# A helical minibinder against a phospholipid transport protein

The target was the phospholipid transport system transporter-binding protein of Gammaproteobacteria: MMTGRFKVDDGSCRVEGELTFETVTDVLKQSDSVFKTGSGALVIDLSGVTRSDSAGVTLLMEWLRRARQADLELHFQQIPEQMRAIARTSGMEPLLQ

The starting binder had 88 residues: KFIKEMKNFLLIVVEDAPDKSKPFQELKQFFLKVVSKSKDDDKESLKDALLKVKKEIKKFEKKNPDLAKNPNFIVFVLVVDVPLDFLS

This is the structural model for those sequences.
Amino acid sequence: MMTGRFKVDDGSCRVEGELTFETVTDVLKQSDSVFKTGSGALVIDLSGVTRSDSAGVTLLMEWLRRARQADLELHFQQIPEQMRAIARTSGMEPLLQ
Amino acid sequence: KFIKEMKNFLLIVVEDAPDKSKPFQELKQFFLKVVSKSKDDDKESLKDALLKVKKEIKKFEKKNPDLAKNPNFIVFVLVVDVPLDFLS
């Protein structure tokens, strides 16, 4: 069973499951197409994330990099407190607006 | 201050990586050694350190093709590539 999923549903994106060293590469691959086809704004909802570690925060930063390269405005919604805490400890939380 | 914060994050991610293989442990230690010695408020110092690590990543991929498919290694590559883009 996959433990991390990236879903596209009528102009919105949602992550479900775990964002860890074991799962983020599969989630990243699943997200590839949204950065190729989009313009304007992209919203990724993280309310379905059940567990994360620092690799999950690394994934969010990679998505920011891809959005920048594609000239997309990326917004994260419902970032789990576990991920906010990791970002806060490292001082990266402002990037996750 | 962004440079110091970015450096601290990168060190946290690398320290958290659950690695068991000796080649990856050596690559991790090289990262920690080189990046930790970069100057905290010096964009070019951190960028130079990350470029040295990127060279070792390329050597690792050639010498350890099976380990290069491991998610831990792929995350490690992101830890180098993401900040290099932000620092350019």
């Amino acid at each position: 069973m996959m433990t991390g999923r990236f879903k596209v549903d009528d102009g919105s994106c949602r992550v479900e499951g775990e964002l860890t060293f074991e799962t983020v590469t599969d989630v990243l691959k699943q997200s590839d197409s949204v950065f190729k086809t989009g313009s304007g704004a992209l919203v990724i909802d993280l309310s379905g994330v059940t567990r994360s570690d620092s690799a999950g925060v690394t994934l969010l930063m990679e998505w920011l990099r891809r959005a920048r390269q594609a000239d997309l405005e990326l917004h994260f919604q419902q970032i789990p407190e576990q991920m906010r805490a990791i970002a806060r400890t490292s001082g990266m939380e402002p990037l996750l607006q | 201050k962004f440079i110091k914060e970015m450096k601290n994050f990168l060190l946290i991610v690398v320290e958290d990586a659950p690695d068991k293989s000796k080649p990856f442990q050596e690559l991790k230690q090289f990262f920690l050694k080189v990046v930790s010695k970069s100057k905290d408020d010096d964009k070019e110092s951190l960028k130079d350190a990350l470029l040295k690590v990127k060279k070792e990543i390329k050597k690792f991929e050639k010498k350890n093709p099976d380990l290069a498919k491991n998610p831990n290694f792929i995350v490690f590559v992101l830890v180098v590539d993401v900040p290099l883009d932000f620092l350019s």

The site comprised target loop residues Phe21 and Glu22 with nearby Thr25, a helix running through Ser54, Met61, Arg65 and Arg68, and a patch at Ser90, Gly91 and Met92. The binder met it with helix 1, the following loop and helix 5.

All structures and effects came from computational prediction, not measurement. Each variant was built on and compared with the template, the best design up to that point. Changed residues always belong to the binder.

## Helix 1 and its neighbours

Under isoleucine in place of Phe2 and asparagine in place of Met6, predicted binding was far worse. In helix 1, Phe2 had rested on target Met92 and Leu95, and Met6 on Met61 and Met92. Ile2 found no lasting partner, Asn6 only grazed the target, and the binder shifted. Shorter or polar side chains probably covered this greasy patch poorly.

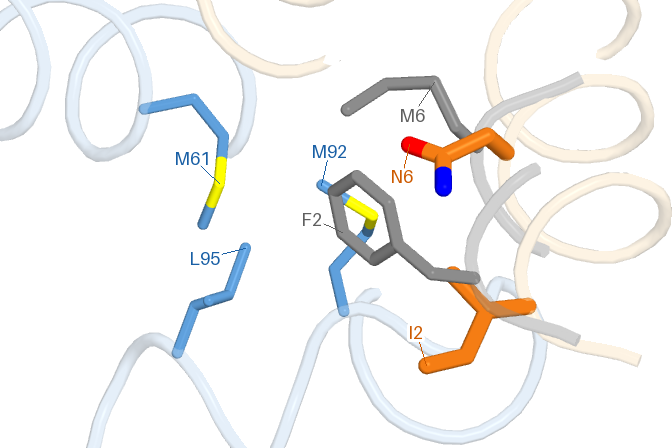
Ile2 and Asn6 near target Met61, Met92 and Leu95, with old side chains gray, new ones orange and target residues blue. Throughout, dashed lines are the polar contacts of just the one model drawn; the text goes by what most predictions agree on, which may be fewer bonds.

With alanine in place of Asp16 and valine in place of Ile74, the binder was expected to grip far less well. Asp16, at the end of helix 1, had touched target Phe21 and hydrogen-bonded to Ser54; alanine, lacking a polar side chain, barely reached either. Val74 in helix 5 still met target Thr25, making position 16 the likelier cause.

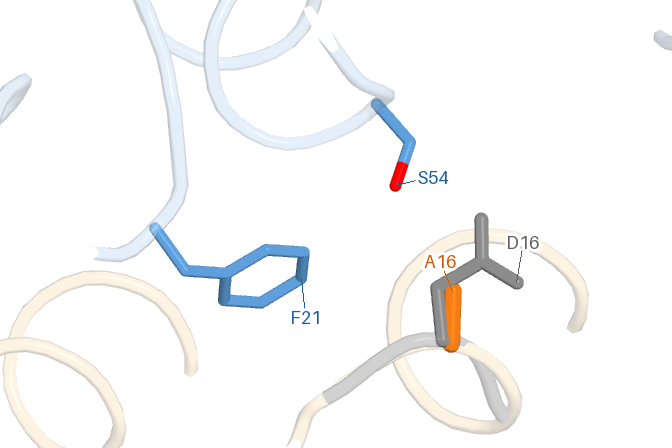
Alanine in place of Asp16, near target Phe21 and Ser54.

Binding by the variant with leucine in place of Phe9 and alanine in place of Pro18 was predicted to trail the template's badly. Phe9 had spanned target Val57, Thr58, Met61, Ser90 and Met92, but the smaller leucine missed Thr58 and Met61. In the loop, Ala18 lost proline's contact with target Phe21. New contacts from helix 1 to target Ser90 and Met92 apparently could not compensate.

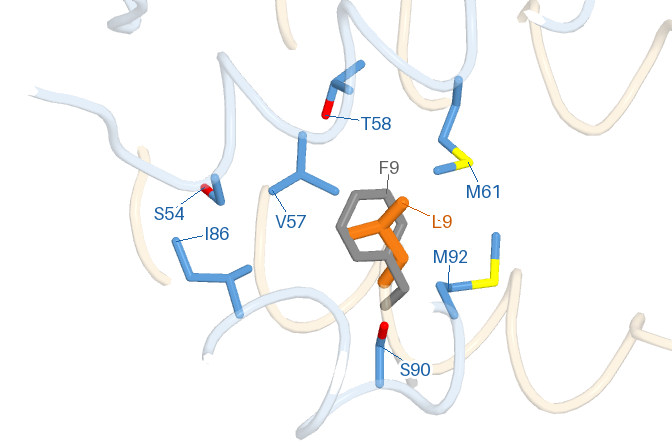
Leucine in place of Phe9, near target Val57, Thr58, Met61, Ser90 and Met92.

With leucine in place of Phe2 and proline in place of Ile12, binding was likely to be poorer. Leu2, like isoleucine earlier, lost target Met92 and Leu95. Ile12 had only brushed the target, but proline lacks the backbone hydrogen a helix needs. Distortion of helix 1 may explain why Val13 and Asp16 left target Phe21 and the bond to Ser54 disappeared.

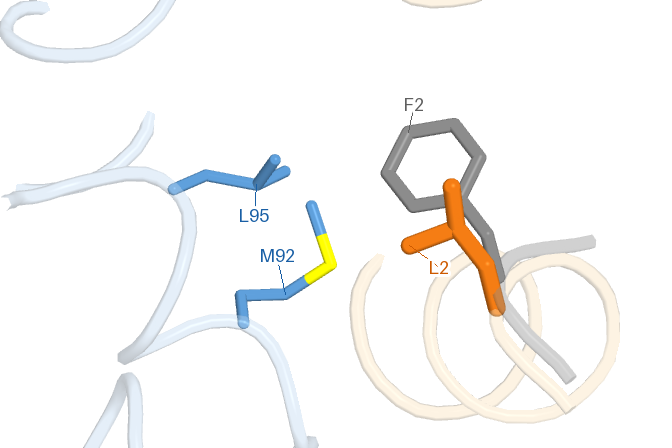
Leucine in place of Phe2, near target Met92 and Leu95.

Under serine in place of Glu5 and serine in place of Asn70, predicted binding was better. Glu5 had simply leaned on target Gly91. Ser5 kept that contact, added Met92 and hydrogen-bonded to the backbone of Ser90, suggesting that a short hydroxyl side chain suited the close approach. Loop position 70 had no steady target contact either way. Both serines entered the template.

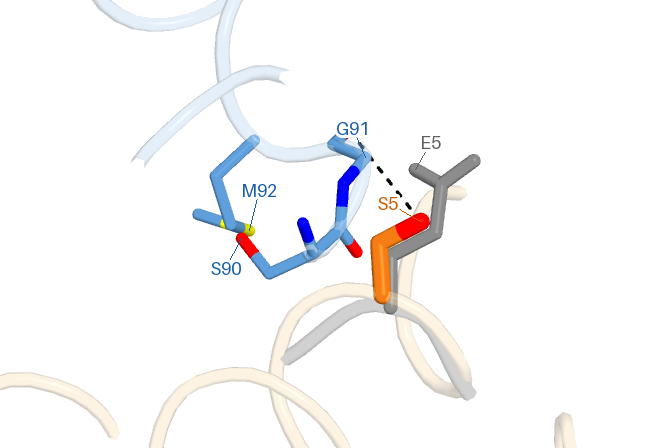
Serine in place of Glu5, near target Ser90, Gly91 and Met92.

## Around target Phe21

With glutamate in place of Ala17 and asparagine in place of Pro71, the modelled grip was about the same. Loop residue 17 still lay against target Phe21. Pro71, early in helix 5, had scarcely touched the target, whereas Asn71 hydrogen-bonded to Thr25 and the backbone of Glu22. Such bonds may only have repaid the cost of displacing water. The template was retained.

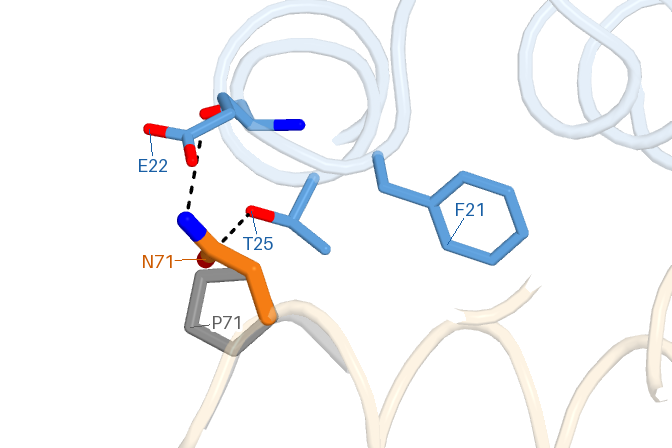
Asparagine in place of Pro71, near target Phe21, Glu22 and Thr25.

Binding by the variant with tyrosine in place of both Ala17 and Pro71 was predicted to fall far short of the template's. Both rings met target Phe21, and Tyr71 also reached Glu22. However, Ser5 lost its bond to target Ser90, and binder Val75 left target Ala55. The added bulk may have unseated the helices.

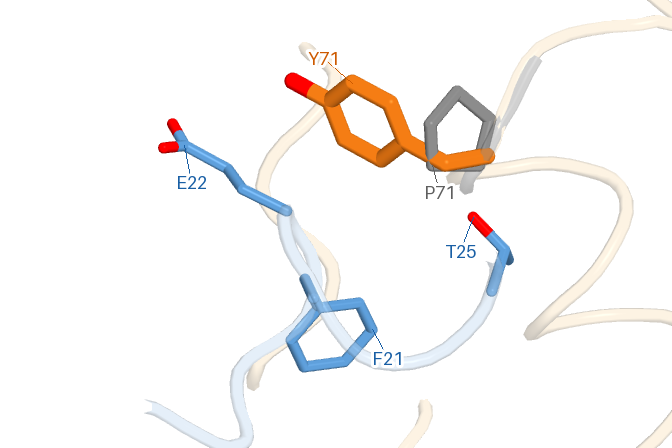
Tyrosine in place of Pro71, near target Phe21, Glu22 and Thr25.

## The outer anchors of both helices

With glycine in place of Asp16 and isoleucine in place of Phe86, binding was likely to be weaker. Gly16 lost the bond to target Ser54 and hardly touched Phe21. Phe86, late in helix 5, had lain against target Leu64 and Arg65, while isoleucine merely skimmed Arg68. The Ser5 hydrogen bond also vanished. Either change could have been responsible.

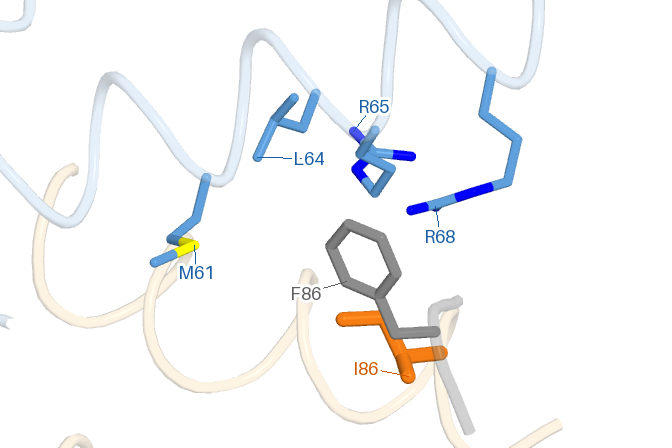
Isoleucine in place of Phe86, near target Leu64, Arg65 and Arg68.

Under tyrosine in place of Ser5 and lysine in place of Pro18, computed binding was worse. Tyr5 touched target Ser90 and Gly91 but lost Met92 and the backbone bond, probably because its hydroxyl lay too far out. Flexible Lys18, like alanine before it, did not reproduce proline's contact with target Phe21.

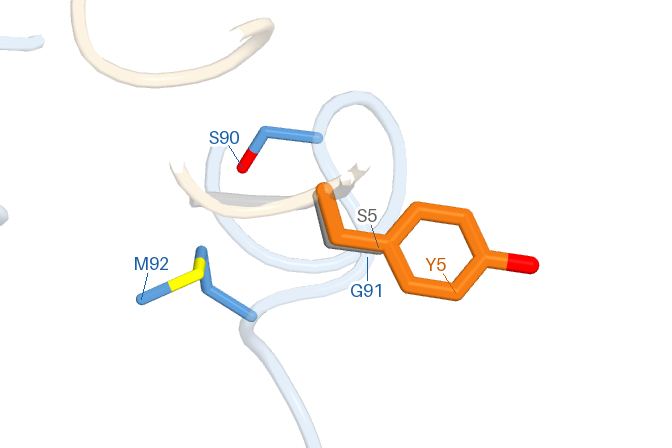
Tyrosine in place of Ser5, near target Ser90, Gly91 and Met92.

With threonine in place of both Asp16 and Ile74, the binder was expected to hold less well. Thr16 preserved the bond to target Ser54 but left Phe21, and Thr74 still met Thr25. Ser5 lost its hydrogen bond, and Phe9 its contact with target Thr58. A bond to Ser54 was evidently not enough to preserve the fit.

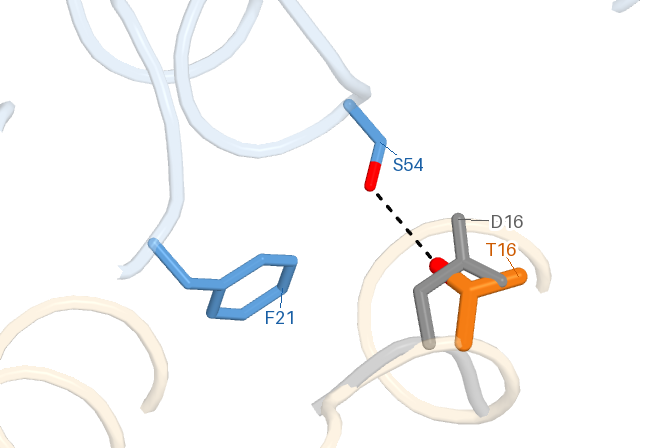
Threonine in place of Asp16, near target Phe21 and Ser54.

## Helix 5 and the adjoining surface

Binding by the variant with threonine in place of both Val75 and Val82 was predicted to resemble the template's. Threonine has valine's shape but offers a hydroxyl. Thr75 bonded to the backbone of target Phe21 and traded Ala55 for Val24; Thr82 bonded to Glu62 and kept Met61, but left Arg65. Binder Asp16 also lost target Phe21, while a few contacts formed elsewhere. Gains and losses may have cancelled, and the template stood.

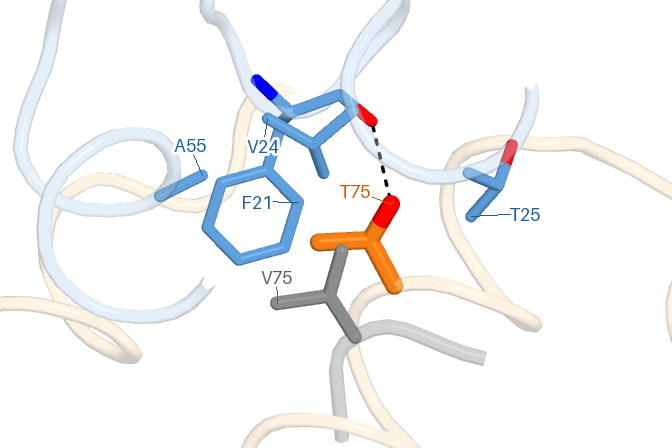
Threonine in place of Val75, near target Phe21, Val24, Thr25 and Ala55.

With methionine in place of Pro71 and tryptophan in place of Phe86, binding was likely to be much poorer. Met71 settled against target Glu22 and Thr25, and Trp86 kept Leu64 but exchanged Arg65 for Leu95. These contacts did not readily explain the drop, although losing proline's rigidity near the start of helix 5 may have mattered.

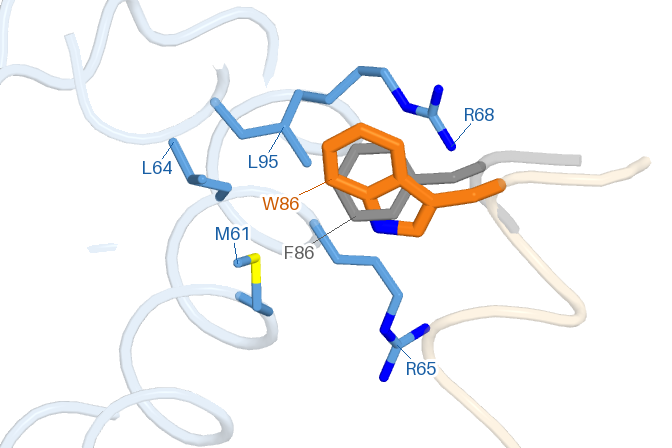
Tryptophan in place of Phe86, near target Leu64, Arg65 and Leu95.

Under phenylalanine in place of both Met6 and Ala17, predicted binding was worse. Met6 touched only target Met92 in this template; Phe6 added Met61, and Phe17 stayed on target Phe21. The contacts gave no clear reason, though rigid rings may have fitted less easily than the side chains they replaced.

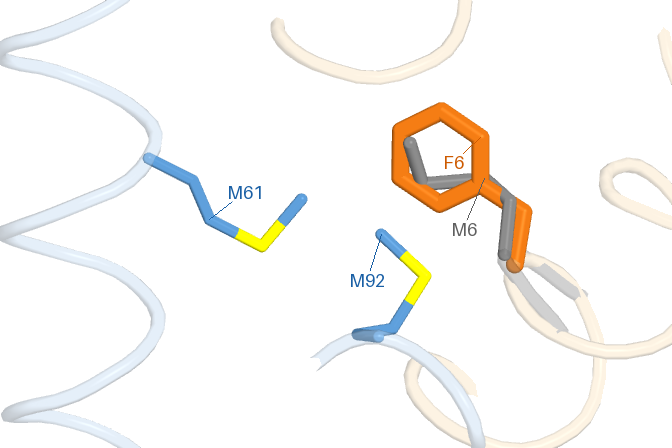
Phenylalanine in place of Met6, near target Met61 and Met92.

With isoleucine in place of Pro71 and glutamine in place of Asp85, the modelled grip was far weaker. Asp85, late in helix 5, had rested on target Arg65 and formed a salt bridge with Arg68, which neutral glutamine cannot do. The variant could not be placed reliably on the target, so its contacts were unknown.

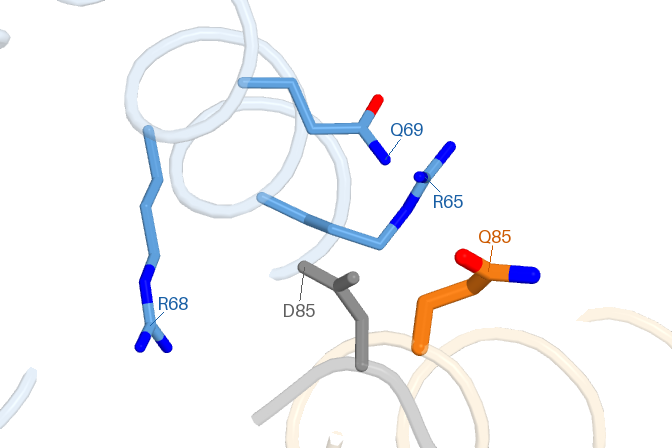
Glutamine in place of Asp85, near target Arg65, Arg68 and Gln69.

Binding by the variant with isoleucine in place of Pro71 and leucine in place of Phe86 was predicted to lag far behind the template's. Ile71, like proline, barely met the target. Leu86 gave up target Leu64 and Arg65 for a glancing touch on Arg68, and Val75 left target Ala55. Because Ile71 appeared in this variant and the last, neither Leu86 nor Gln85 could be singled out.

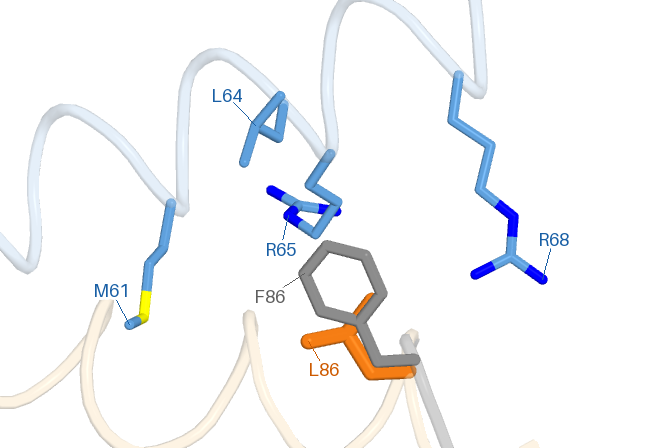
Leucine in place of Phe86, near target Leu64, Arg65 and Arg68.

With aspartate in place of Ala17 and threonine in place of Val82, binding was likely to be better. Asp17 kept alanine's contact with target Phe21. Thr82 hydrogen-bonded to target Glu62 and this time retained both Met61 and Arg65, plausibly suiting a spot that was part greasy and part charged. Its earlier pairing with Thr75 had brought no gain, so credit remained shared. Both changes were kept.

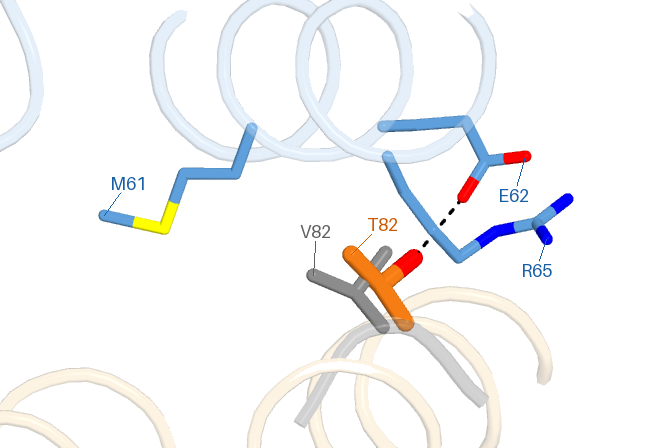
Threonine in place of Val82, near target Met61, Glu62 and Arg65.

## The complex as a whole

That variant was the best overall, carrying Ser5, Asp17, Ser70 and Thr82: KFIKSMKNFLLIVVEDDPDKSKPFQELKQFFLKVVSKSKDDDKESLKDALLKVKKEIKKFEKKNPDLAKSPNFIVFVLVVDTPLDFLS

Its interface was modelled with confidence, and its predicted binding far exceeded that of the starting design.

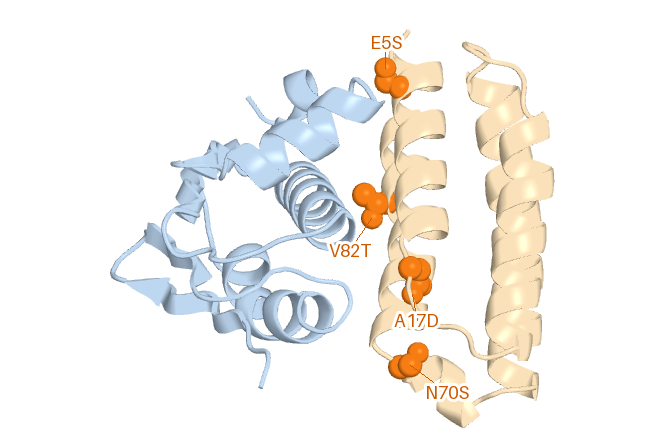
The final complex, with the target pale blue, the binder pale orange and side chains differing from the start as orange spheres.

## What the target favored

Changes came in pairs, so preferences at single positions were inferences. On helix 1, the predictions favored a hydrophobic core of Phe2, Met6 and Phe9 over target Met92, with Phe9 also reaching Val57, Thr58 and Met61. Beside it, they favored a small hydrogen-bonding residue at position 5 for the backbone of target Ser90. Around target Phe21, they favored Asp16 bonded to Ser54, an acidic or small residue at 17, and Pro18.

On helix 5, they favored Ile74 and Val75 against target Thr25, Phe21 and Ala55, threonine at 82 facing Glu62, and Phe86 along Leu64 and Arg65. They also favored retaining Asp85, although in the final model it hydrogen-bonded to target Gln69 instead of pairing with Arg68.

The predictions argued against aliphatic replacements for the binder's interface phenylalanines, proline within helix 1, aromatic rings at 5, 6 or 17, and bulky or greasy substitutes for Pro71. They favored small polar groups that added a hydrogen bond while leaving the surrounding packing intact.